The starting design is a 121-residue nanobody modelled against a bacterial protein, the inhibitor of cysteine peptidase from Pseudomonadota. It sits on the target using its CDR2 and CDR3 loops and a patch of framework.

Target: MSDRVVTRNDQGRTITVQTGDAIVLRIEENLSTGYNWDIAAESGPVLALQHSEHVAATGGLMGCSGMRLLHFVAQAPGSQPIRLQLRRPWDPPNQAIDQFSVTVVVN

Starting nanobody: QVQLQESGGGLVQAGGSLRLSCTYSGQIFSDSILGWFRQAPGKERETVATILYADGGTQYADAVKGRFTISRDNAKDTVYLEMNSLKPEDTAVYYCASIRITGIGYSFVNWGQGTQVTVSS

Co-folded model of the target and the binder:
């Protein structure tokens, strides 16, 4: 059992992990703008989303970008995408300004 | 649930200044944003300024940068909007809001009732 870190550099790629592995997706956001990396209520047989958290930038400077951390467990063999949109909660649903995706293959 | 009440709106001459206040009650979480928004007749509601509850980080719409300042006084559970060098285009209903961001599709937005600002030439 190991941790796999997924970042912006993995955009559009397929990553392979083993059943039981933890996956941590780390992606930059500036929460003061309201734009946050949001995942729709994700339910699927292969990956379990454990939680989402925002971590302030190292150094603690006001107004700096921080990190969105999404924690998954690979719970069953199969293939499942992780898809995120960068959007503000008060905008209409179709106003995302960026998107991110990876496909996770679990053996 | 957060409840919010705006005050301080009114009629002001172009070039003038006005200070809006928003008092809030209820639990504010560390992942919350407080903000001022506005809606002019016939337009969509737009962001004016936001402030992160946890660290005080701010953002401003381009149209108000250098003229408006958002601030907060946590001892009084109040967020402010100082508006200077007002223009007729600033005429709108101004809303205060509290936004809790979860990152899992369940963000919560609580709106105040709004306060009218009218800038005459």
């Amino acid at each position: 059992m190991s941790d796999r870190v997924v970042t912006r550099n993995d955009q559009g790629r397929t990553i392979t992990v083993q059943t039981g592995d933890a996956i941590v997706l780390r992606i930059e956001e500036n929460l003061s703008t309201g734009y946050n990396w949001d995942i729709a209520a994700e339910s699927g047989p292969v990956l379990a989303l454990q939680h989402s958290e925002h971590v302030a930038a190292t150094g603690g400077l006001m107004g700096c970008s921080g990190m969105r951390l999404l924690h998954f467990v690979a719970q069953a063999p199969g293939s499942q995408p992780i898809r995120l949109q960068l959007r503000r909660p008060w905008d209409p649903p179709n106003q995302a300004i960026d998107q991110f995706s990876v496909t996770v293959v679990v053996n | 649930q957060v409840q919010l009440q705006e005050s301080g709106g009114g009629l002001v001459q172009a070039g003038g200044s006005l200070r809006l206040s928003c008092t809030y009650s209820g639990q504010i979480f560390s992942d919350s944003i407080l903000g001022w928004f506005r809606q002019a007749p016939g337009k969509e509601r737009e962001t004016v300024a936001t402030i992160l509850y946890a660290d005080g980080g701010t953002q401003y719409a381009d149209a108000v940068k250098g003229r408006f300042t958002i601030s907060r006084d946590n001892a009084k559970d109040t967020v402010y909007l100082e508006m200077n060098s007002l223009k007729p285009e600033d005429t709108a209903v101004y809303y205060c809001a509290s936004i809790r961001i979860t990152g899992i599709g369940y963000s919560f937005v609580n709106w105040g009732q709004g306060t009218q600002v009218t800038v005459s030439s």

Numbering runs sequentially along each chain, with no antibody scheme. The binder's F37, T50, I99 and W111 surround target W90, and its T47 hydrogen-bonds to that tryptophan. CDR2 meets target L31, S32, T33 and M62. In CDR3, I101 rests against target L31, G34, N36 and P89, while the backbone of residues 103 to 105 bonds to target D38 and I39.

All structures and outcomes here are computational predictions, not measurements. Each round is compared with the best design so far, called the reference.

## Round 1: I101L+G105R

Is I101L+G105R an improvement over the starting design? Yes, a predicted improvement, and it becomes the reference. Leucine keeps isoleucine's neighbours and adds a backbone hydrogen bond to target R68. Arginine preserves the backbone pairing with target I39 and forms a salt bridge with target D38, despite the like charge of target R87 nearby.

Binder T102 gains bonds to target S52 and R68, and binder D55 to target G63, while binder I104 loses its bond to target D38. The salt bridge plausibly helps, but the two substitutions cannot be credited separately.

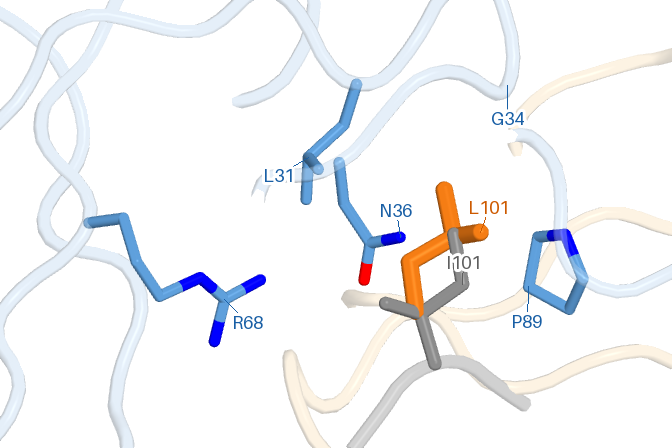
I101L, with the old side chain gray, the new one orange, and target L31, G34, N36, R68 and P89 blue. These views use one predicted model apiece and draw its polar contacts as dashes; the text counts only contacts that most of the models share.

## Round 2: T102G+R105K

Would T102G+R105K make a stronger or a weaker candidate? Weaker, the prediction suggests. Lysine keeps the positive charge but finds no lasting partner, and binder G103 loses its pairing with target I39. Position 102 trades bonds to target S52 and R68 for one to N36. A floppier loop or the loss of arginine's broad bonding group could be responsible.

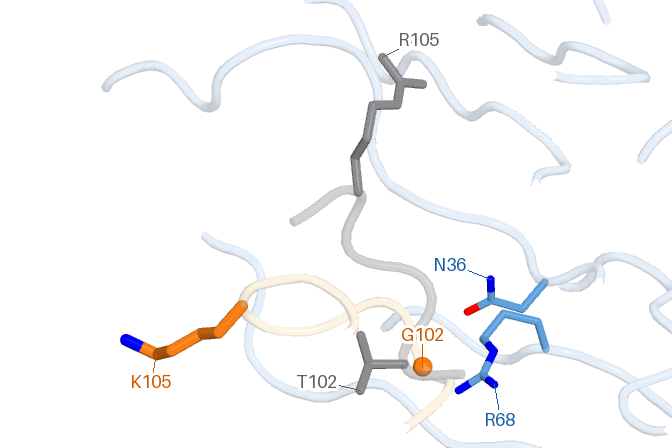
T102G+R105K near target N36 and R68, with the old binder laid onto the new pose.

## Round 3: L101R

Does L101R tighten or loosen the modelled complex? It loosens it greatly, leaving no reliable placement for the binder. Leucine lies against target L31 and P89, with R68 close by, so arginine probably brings an unwelcome charge into a partly greasy, already positive site.

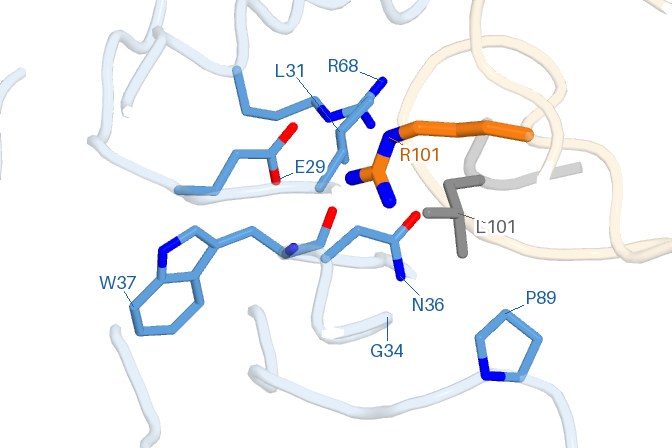
L101R laid onto the earlier pose, near target E29, L31, N36, R68 and P89.

## Round 4: G103L+R105A

How does G103L+R105A compare with the reference? It probably underperforms by a wide margin, and its position on the target becomes uncertain. Alanine cannot form the salt bridge to target D38, and leucine adds bulk where glycine's backbone bonded to target N36 and I39. Either could be costly.

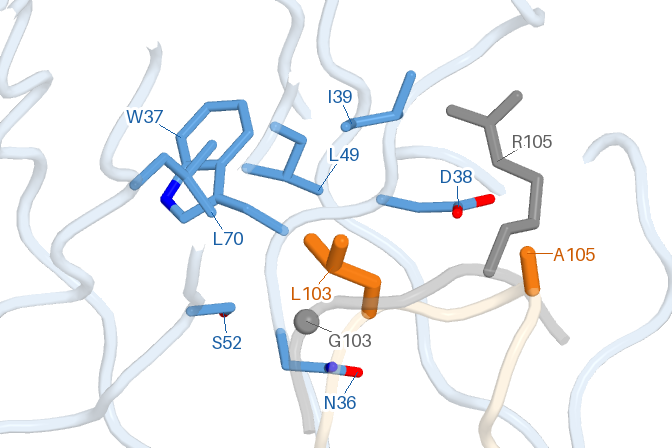
G103L+R105A with target N36, W37, D38, I39 and L49.

## Round 5: R105F

Does R105F improve on the reference? No, it is a predicted step backward. Phenylalanine only grazes target D38 and I39, where arginine made a salt bridge and hydrogen bonds. This single substitution suggests that size cannot replace polar chemistry beside the acidic D38.

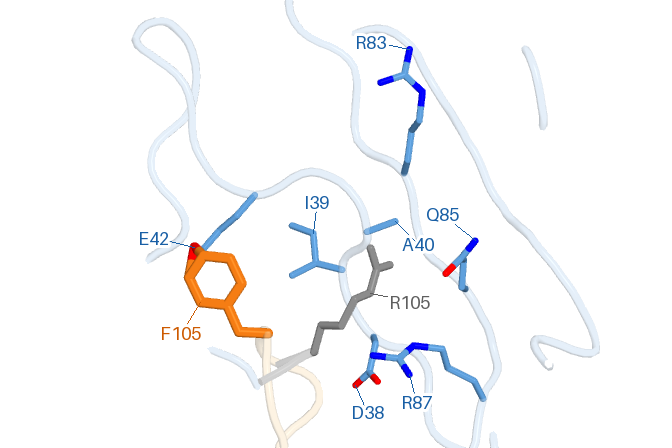
R105F with target D38, I39, A40, Q85 and R87.

## Round 6: Q59Y

Would Q59Y bind more strongly or more weakly? More weakly, by the computation. Tyrosine keeps glutamine's contact with target T33 and adds S32, but binder D55 loses its hydrogen bond to target G63. The ring may nudge CDR2 out of position.

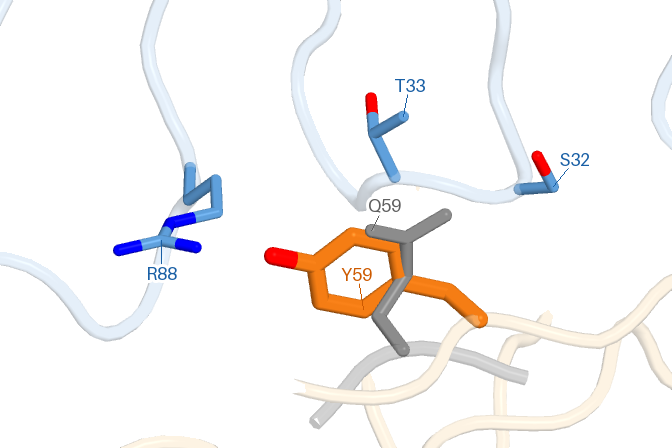
Q59Y with target S32, T33 and R88.

## Round 7: L101I+T102I

In the model, does L101I+T102I tighten or loosen the complex? It loosens it sharply, and no trustworthy arrangement emerges. Isoleucine at 101 docked in the starting design, so suspicion falls on T102I or the combination. Threonine bonded to target S52 and R68 through its backbone, however, so those contacts do not explain a side-chain preference.

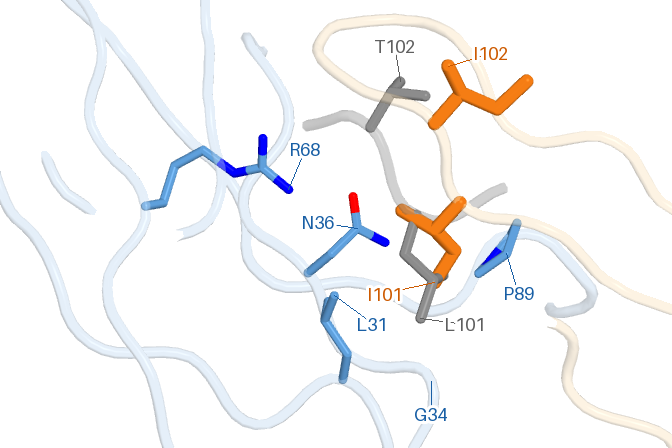
L101I+T102I with target L31, G34, N36, R68 and P89.

## Round 8: D55S+L101R

How does D55S+L101R fare against the reference? It probably falls far short, with no dependable binding geometry. L101R had that effect alone, so this says little about binder D55 and its hydrogen bond to target G63.

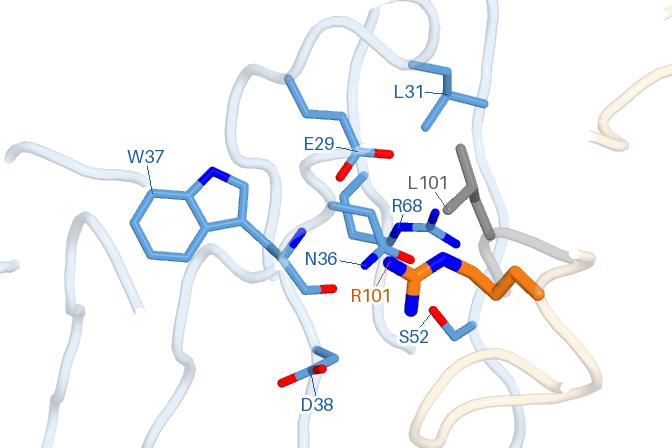
L101R laid onto the earlier pose, near target E29, L31, N36, D38 and R68.

## Round 9: T102Y+G103D

Is T102Y+G103D an improvement? No, it is predicted to be a large step backward, and the model cannot settle on a pose. Both original residues held the target through their backbones. Larger side chains may obstruct that close approach, and aspartate may also repel target D38.

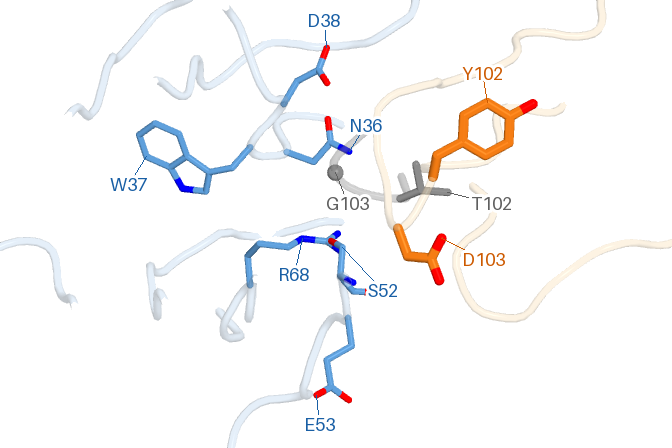
T102Y+G103D with target N36, D38, S52, E53 and R68.

## Round 10: L101Y

Would L101Y be a stronger or a weaker candidate? Much weaker, in the prediction, with no convincing docked position. Tyrosine's rigid, hydroxyl-tipped ring is probably a poor fit for the space leucine fills among target L31, G34, N36 and P89.

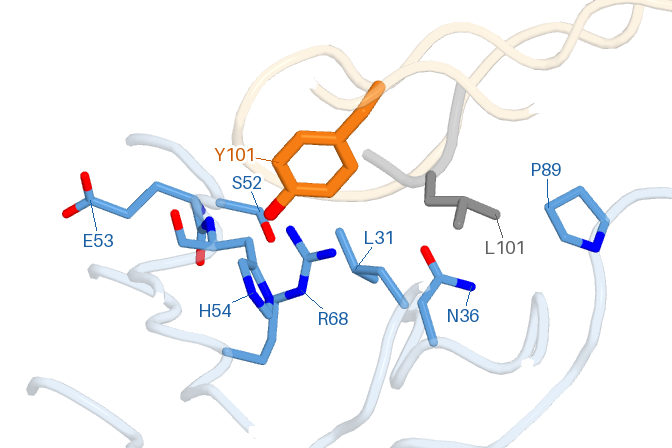
L101Y laid onto the earlier pose, near target L31, N36, H54, R68 and P89.

## Round 11: G103M

Does G103M tighten or loosen the computed complex? It loosens it substantially. Glycine's backbone bonds to target N36 and I39 disappear, methionine makes no consistent contact in return, and binder R105 slips off target A40. There seems to be little room for a side chain against this target strand.

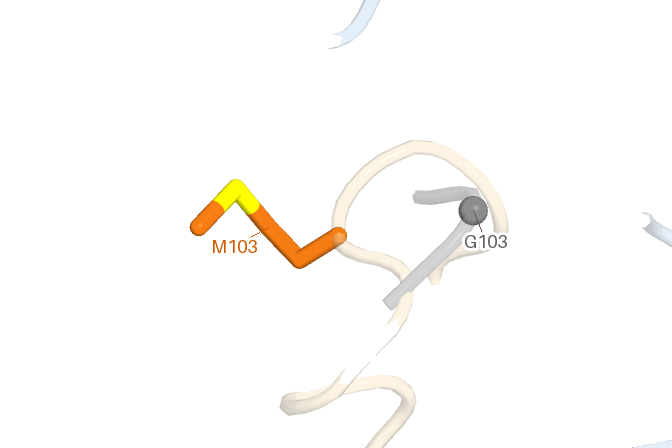
G103M, with the old binder laid onto the new pose and no target residue close enough to draw.

## Round 12: L101N

What does L101N do to this binder? It probably leaves it far behind the reference, with its placement unresolved. Asparagine is close to leucine in size but polar, which suggests that the contacts with target L31 and P89 depend on hydrophobic character as well as fit.

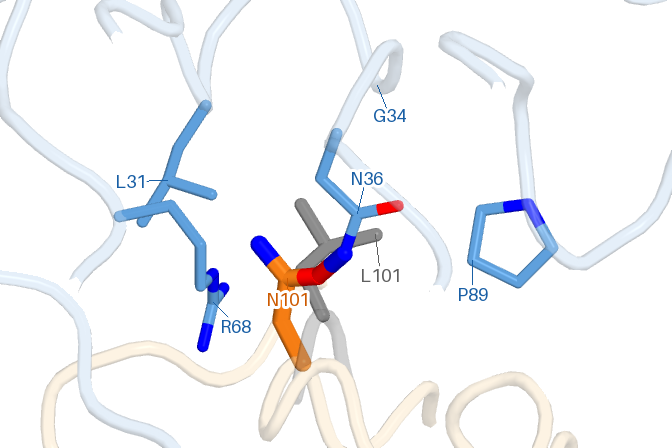
L101N with target L31, G34, N36, R68 and P89.

## Round 13: R100P

Is R100P an improvement over the reference? Yes, a predicted improvement, and it is carried forward. Both arginine and proline only brush target P89. Elsewhere, binder D31 gains contact with target L31, while binder W111 loses contact with target W90. These shifts do not clearly explain the gain. Proline restricts the backbone and may hold CDR3 in a useful shape.

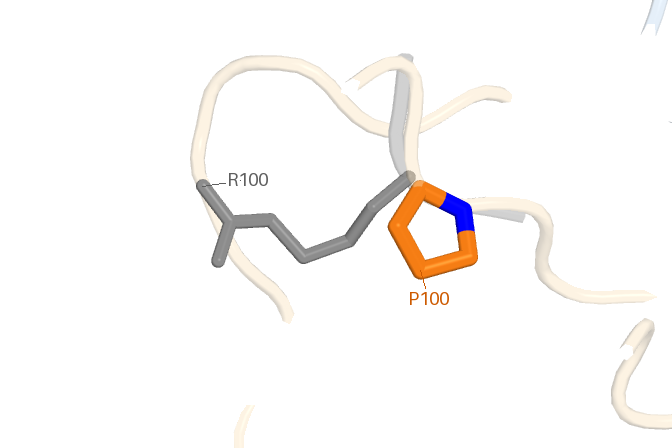
R100P, with no target residue close enough to draw.

## Round 14: I99T+L101I

Would I99T+L101I make a stronger or a weaker binder? A much weaker one is predicted. Threonine still meets target P89 and W90, but offers their rings less nonpolar surface. At 101, the contact with target G34 and the backbone bond to target R68 are lost. CDR1 also loses its contacts with target L31 and G34, although binder W111 regains target W90. Neither substitution is isolated here.

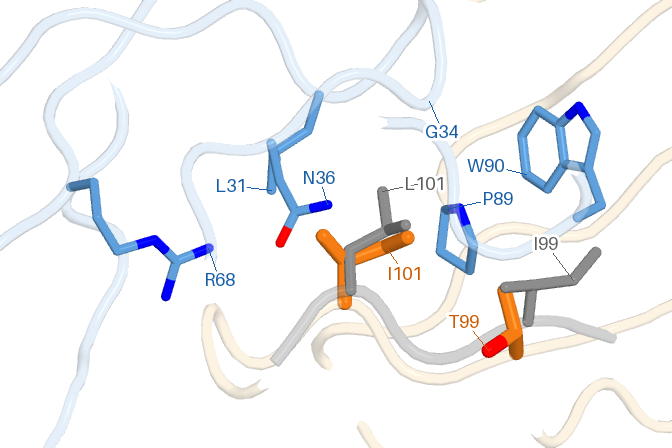
I99T+L101I with target L31, G34, N36, R68, P89 and W90.

## Round 15: G57S

In the model, does G57S tighten or loosen the complex? It tightens it, and the variant becomes the reference. Glycine at this CDR2 position only skims target S32, M62 and G63, whereas serine rests against M62. A small side chain probably fills spare room without disturbing its neighbours.

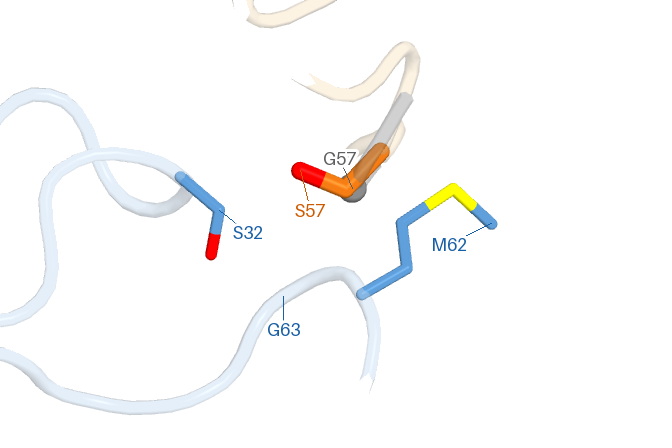
G57S with target S32, M62 and G63.

## Round 16: G103L

How does G103L alone compare with the reference? It probably underperforms badly. Position 103 loses its hold on target N36 and I39, binder T102 loses its bond to target R68, and binder R105 loses packing and a hydrogen bond with target D38. The added bulk appears to displace the neighbouring stretch of loop too.

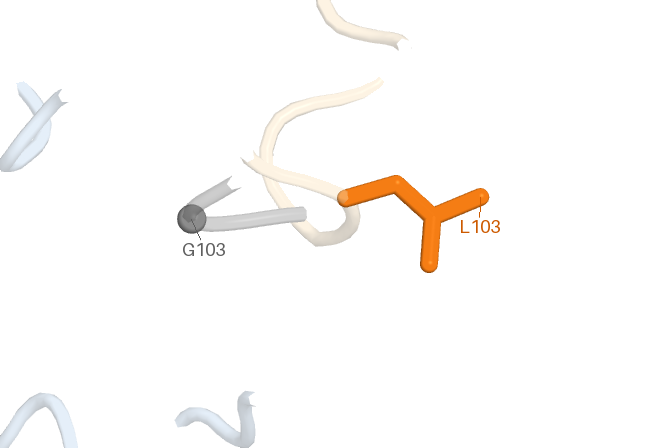
G103L, with the old binder laid onto the new pose and no target residue close enough to draw.

## Round 17: S57N+G103A

Does S57N+G103A improve on the reference? No, it is computed to be a large step backward. Asparagine keeps contact with target M62 and adds a hydrogen bond to target S32. Alanine retains the pairing with target I39 and touches target R68, but loses the bond to target N36. Binder T102 and R105 suffer the same losses as with G103L, making alanine the likelier cause, though it is not tested alone.

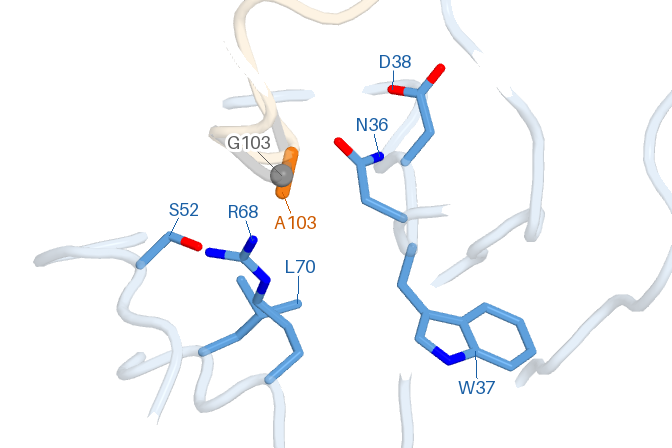
G103A with target N36, W37, D38, S52 and R68.

## Round 18: D55V+V109E

Would D55V+V109E be a stronger or a weaker candidate? Far weaker, the model suggests. Valine at 55 touches target M62 and G63 but cannot reproduce aspartate's hydrogen bond. Glutamate at 109 hardly reaches target W90, where valine supplied hydrophobic packing. Binder S57 also loses target M62, and either substitution could account for the decline.

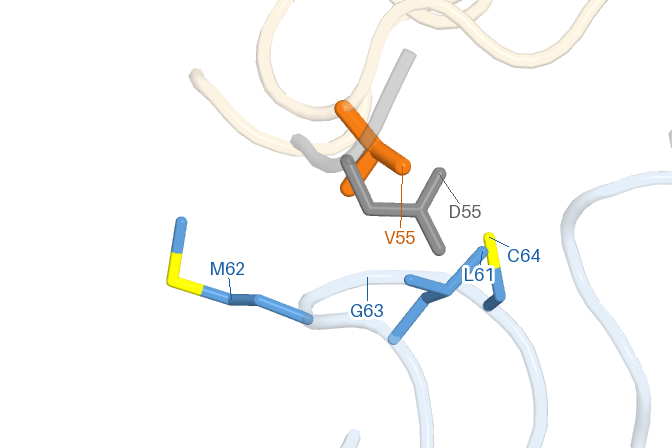
D55V with target L61, M62, G63 and C64.

## Round 19: G56F+R105L

Does G56F+R105L tighten or loosen the modelled complex? It loosens it considerably. Phenylalanine, like glycine, makes only glancing contact with target M62. Leucine gives up arginine's salt bridge and hydrogen bonds at target D38 and I39. That echoes R105F, although a cost from G56F cannot be excluded.

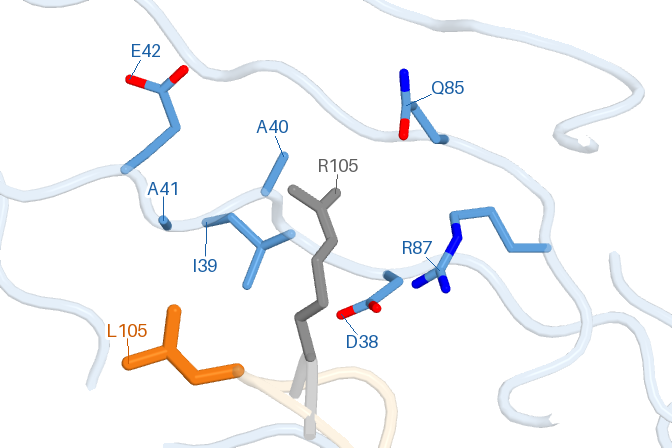
R105L with target D38, I39, A40, Q85 and R87.

## What this target wants

The best design overall is the reference from round 15, carrying G57S+R100P+I101L+G105R. It is predicted to be far better than the start, with a confidently modelled interface.

Final nanobody: QVQLQESGGGLVQAGGSLRLSCTYSGQIFSDSILGWFRQAPGKERETVATILYADGSTQYADAVKGRFTISRDNAKDTVYLEMNSLKPEDTAVYYCASIPLTGIRYSFVNWGQGTQVTVSS

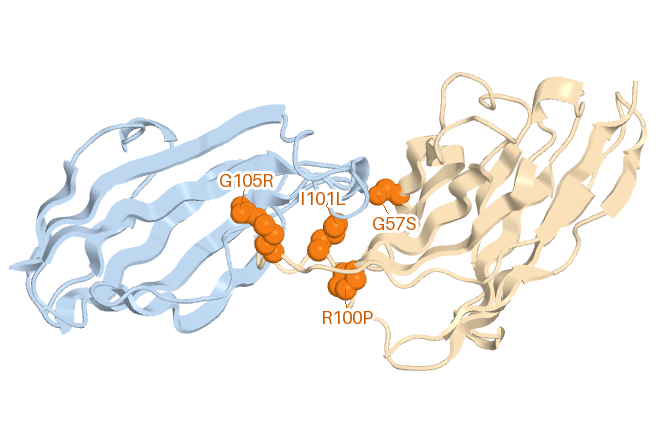
The final complex, with the target pale blue, the binder pale orange and the side chains changed by G57S+R100P+I101L+G105R as orange spheres.

The predictions favor a CDR3 whose backbone lies close against the target strand around N36 and D38. They prefer leucine at binder position 101 to pack against target L31 and P89, glycine at 103 to allow bonds to target N36 and I39, and arginine at 105 to pair with target D38. Proline at 100 helps, perhaps by shaping the loop. Threonine at 102 is the safest choice, though it is only ever changed alongside another residue.

Around target W90, the favored design keeps a largely hydrophobic cradle of binder I33, F37, T50, I99, V109 and W111, with a hydrogen bond from T47. None of these is tested alone. In CDR2, it has a small serine at 57 against target M62, aspartate at 55 bonding to target G63, and glutamine at 59 beside target T33.

The predictions argue against charged, polar or aromatic residues at binder position 101, side chains at 103, replacing arginine at 105, and tyrosine at 59. More tentatively, they also discourage polar substitutions at 99 and 109, next to the target's tryptophan.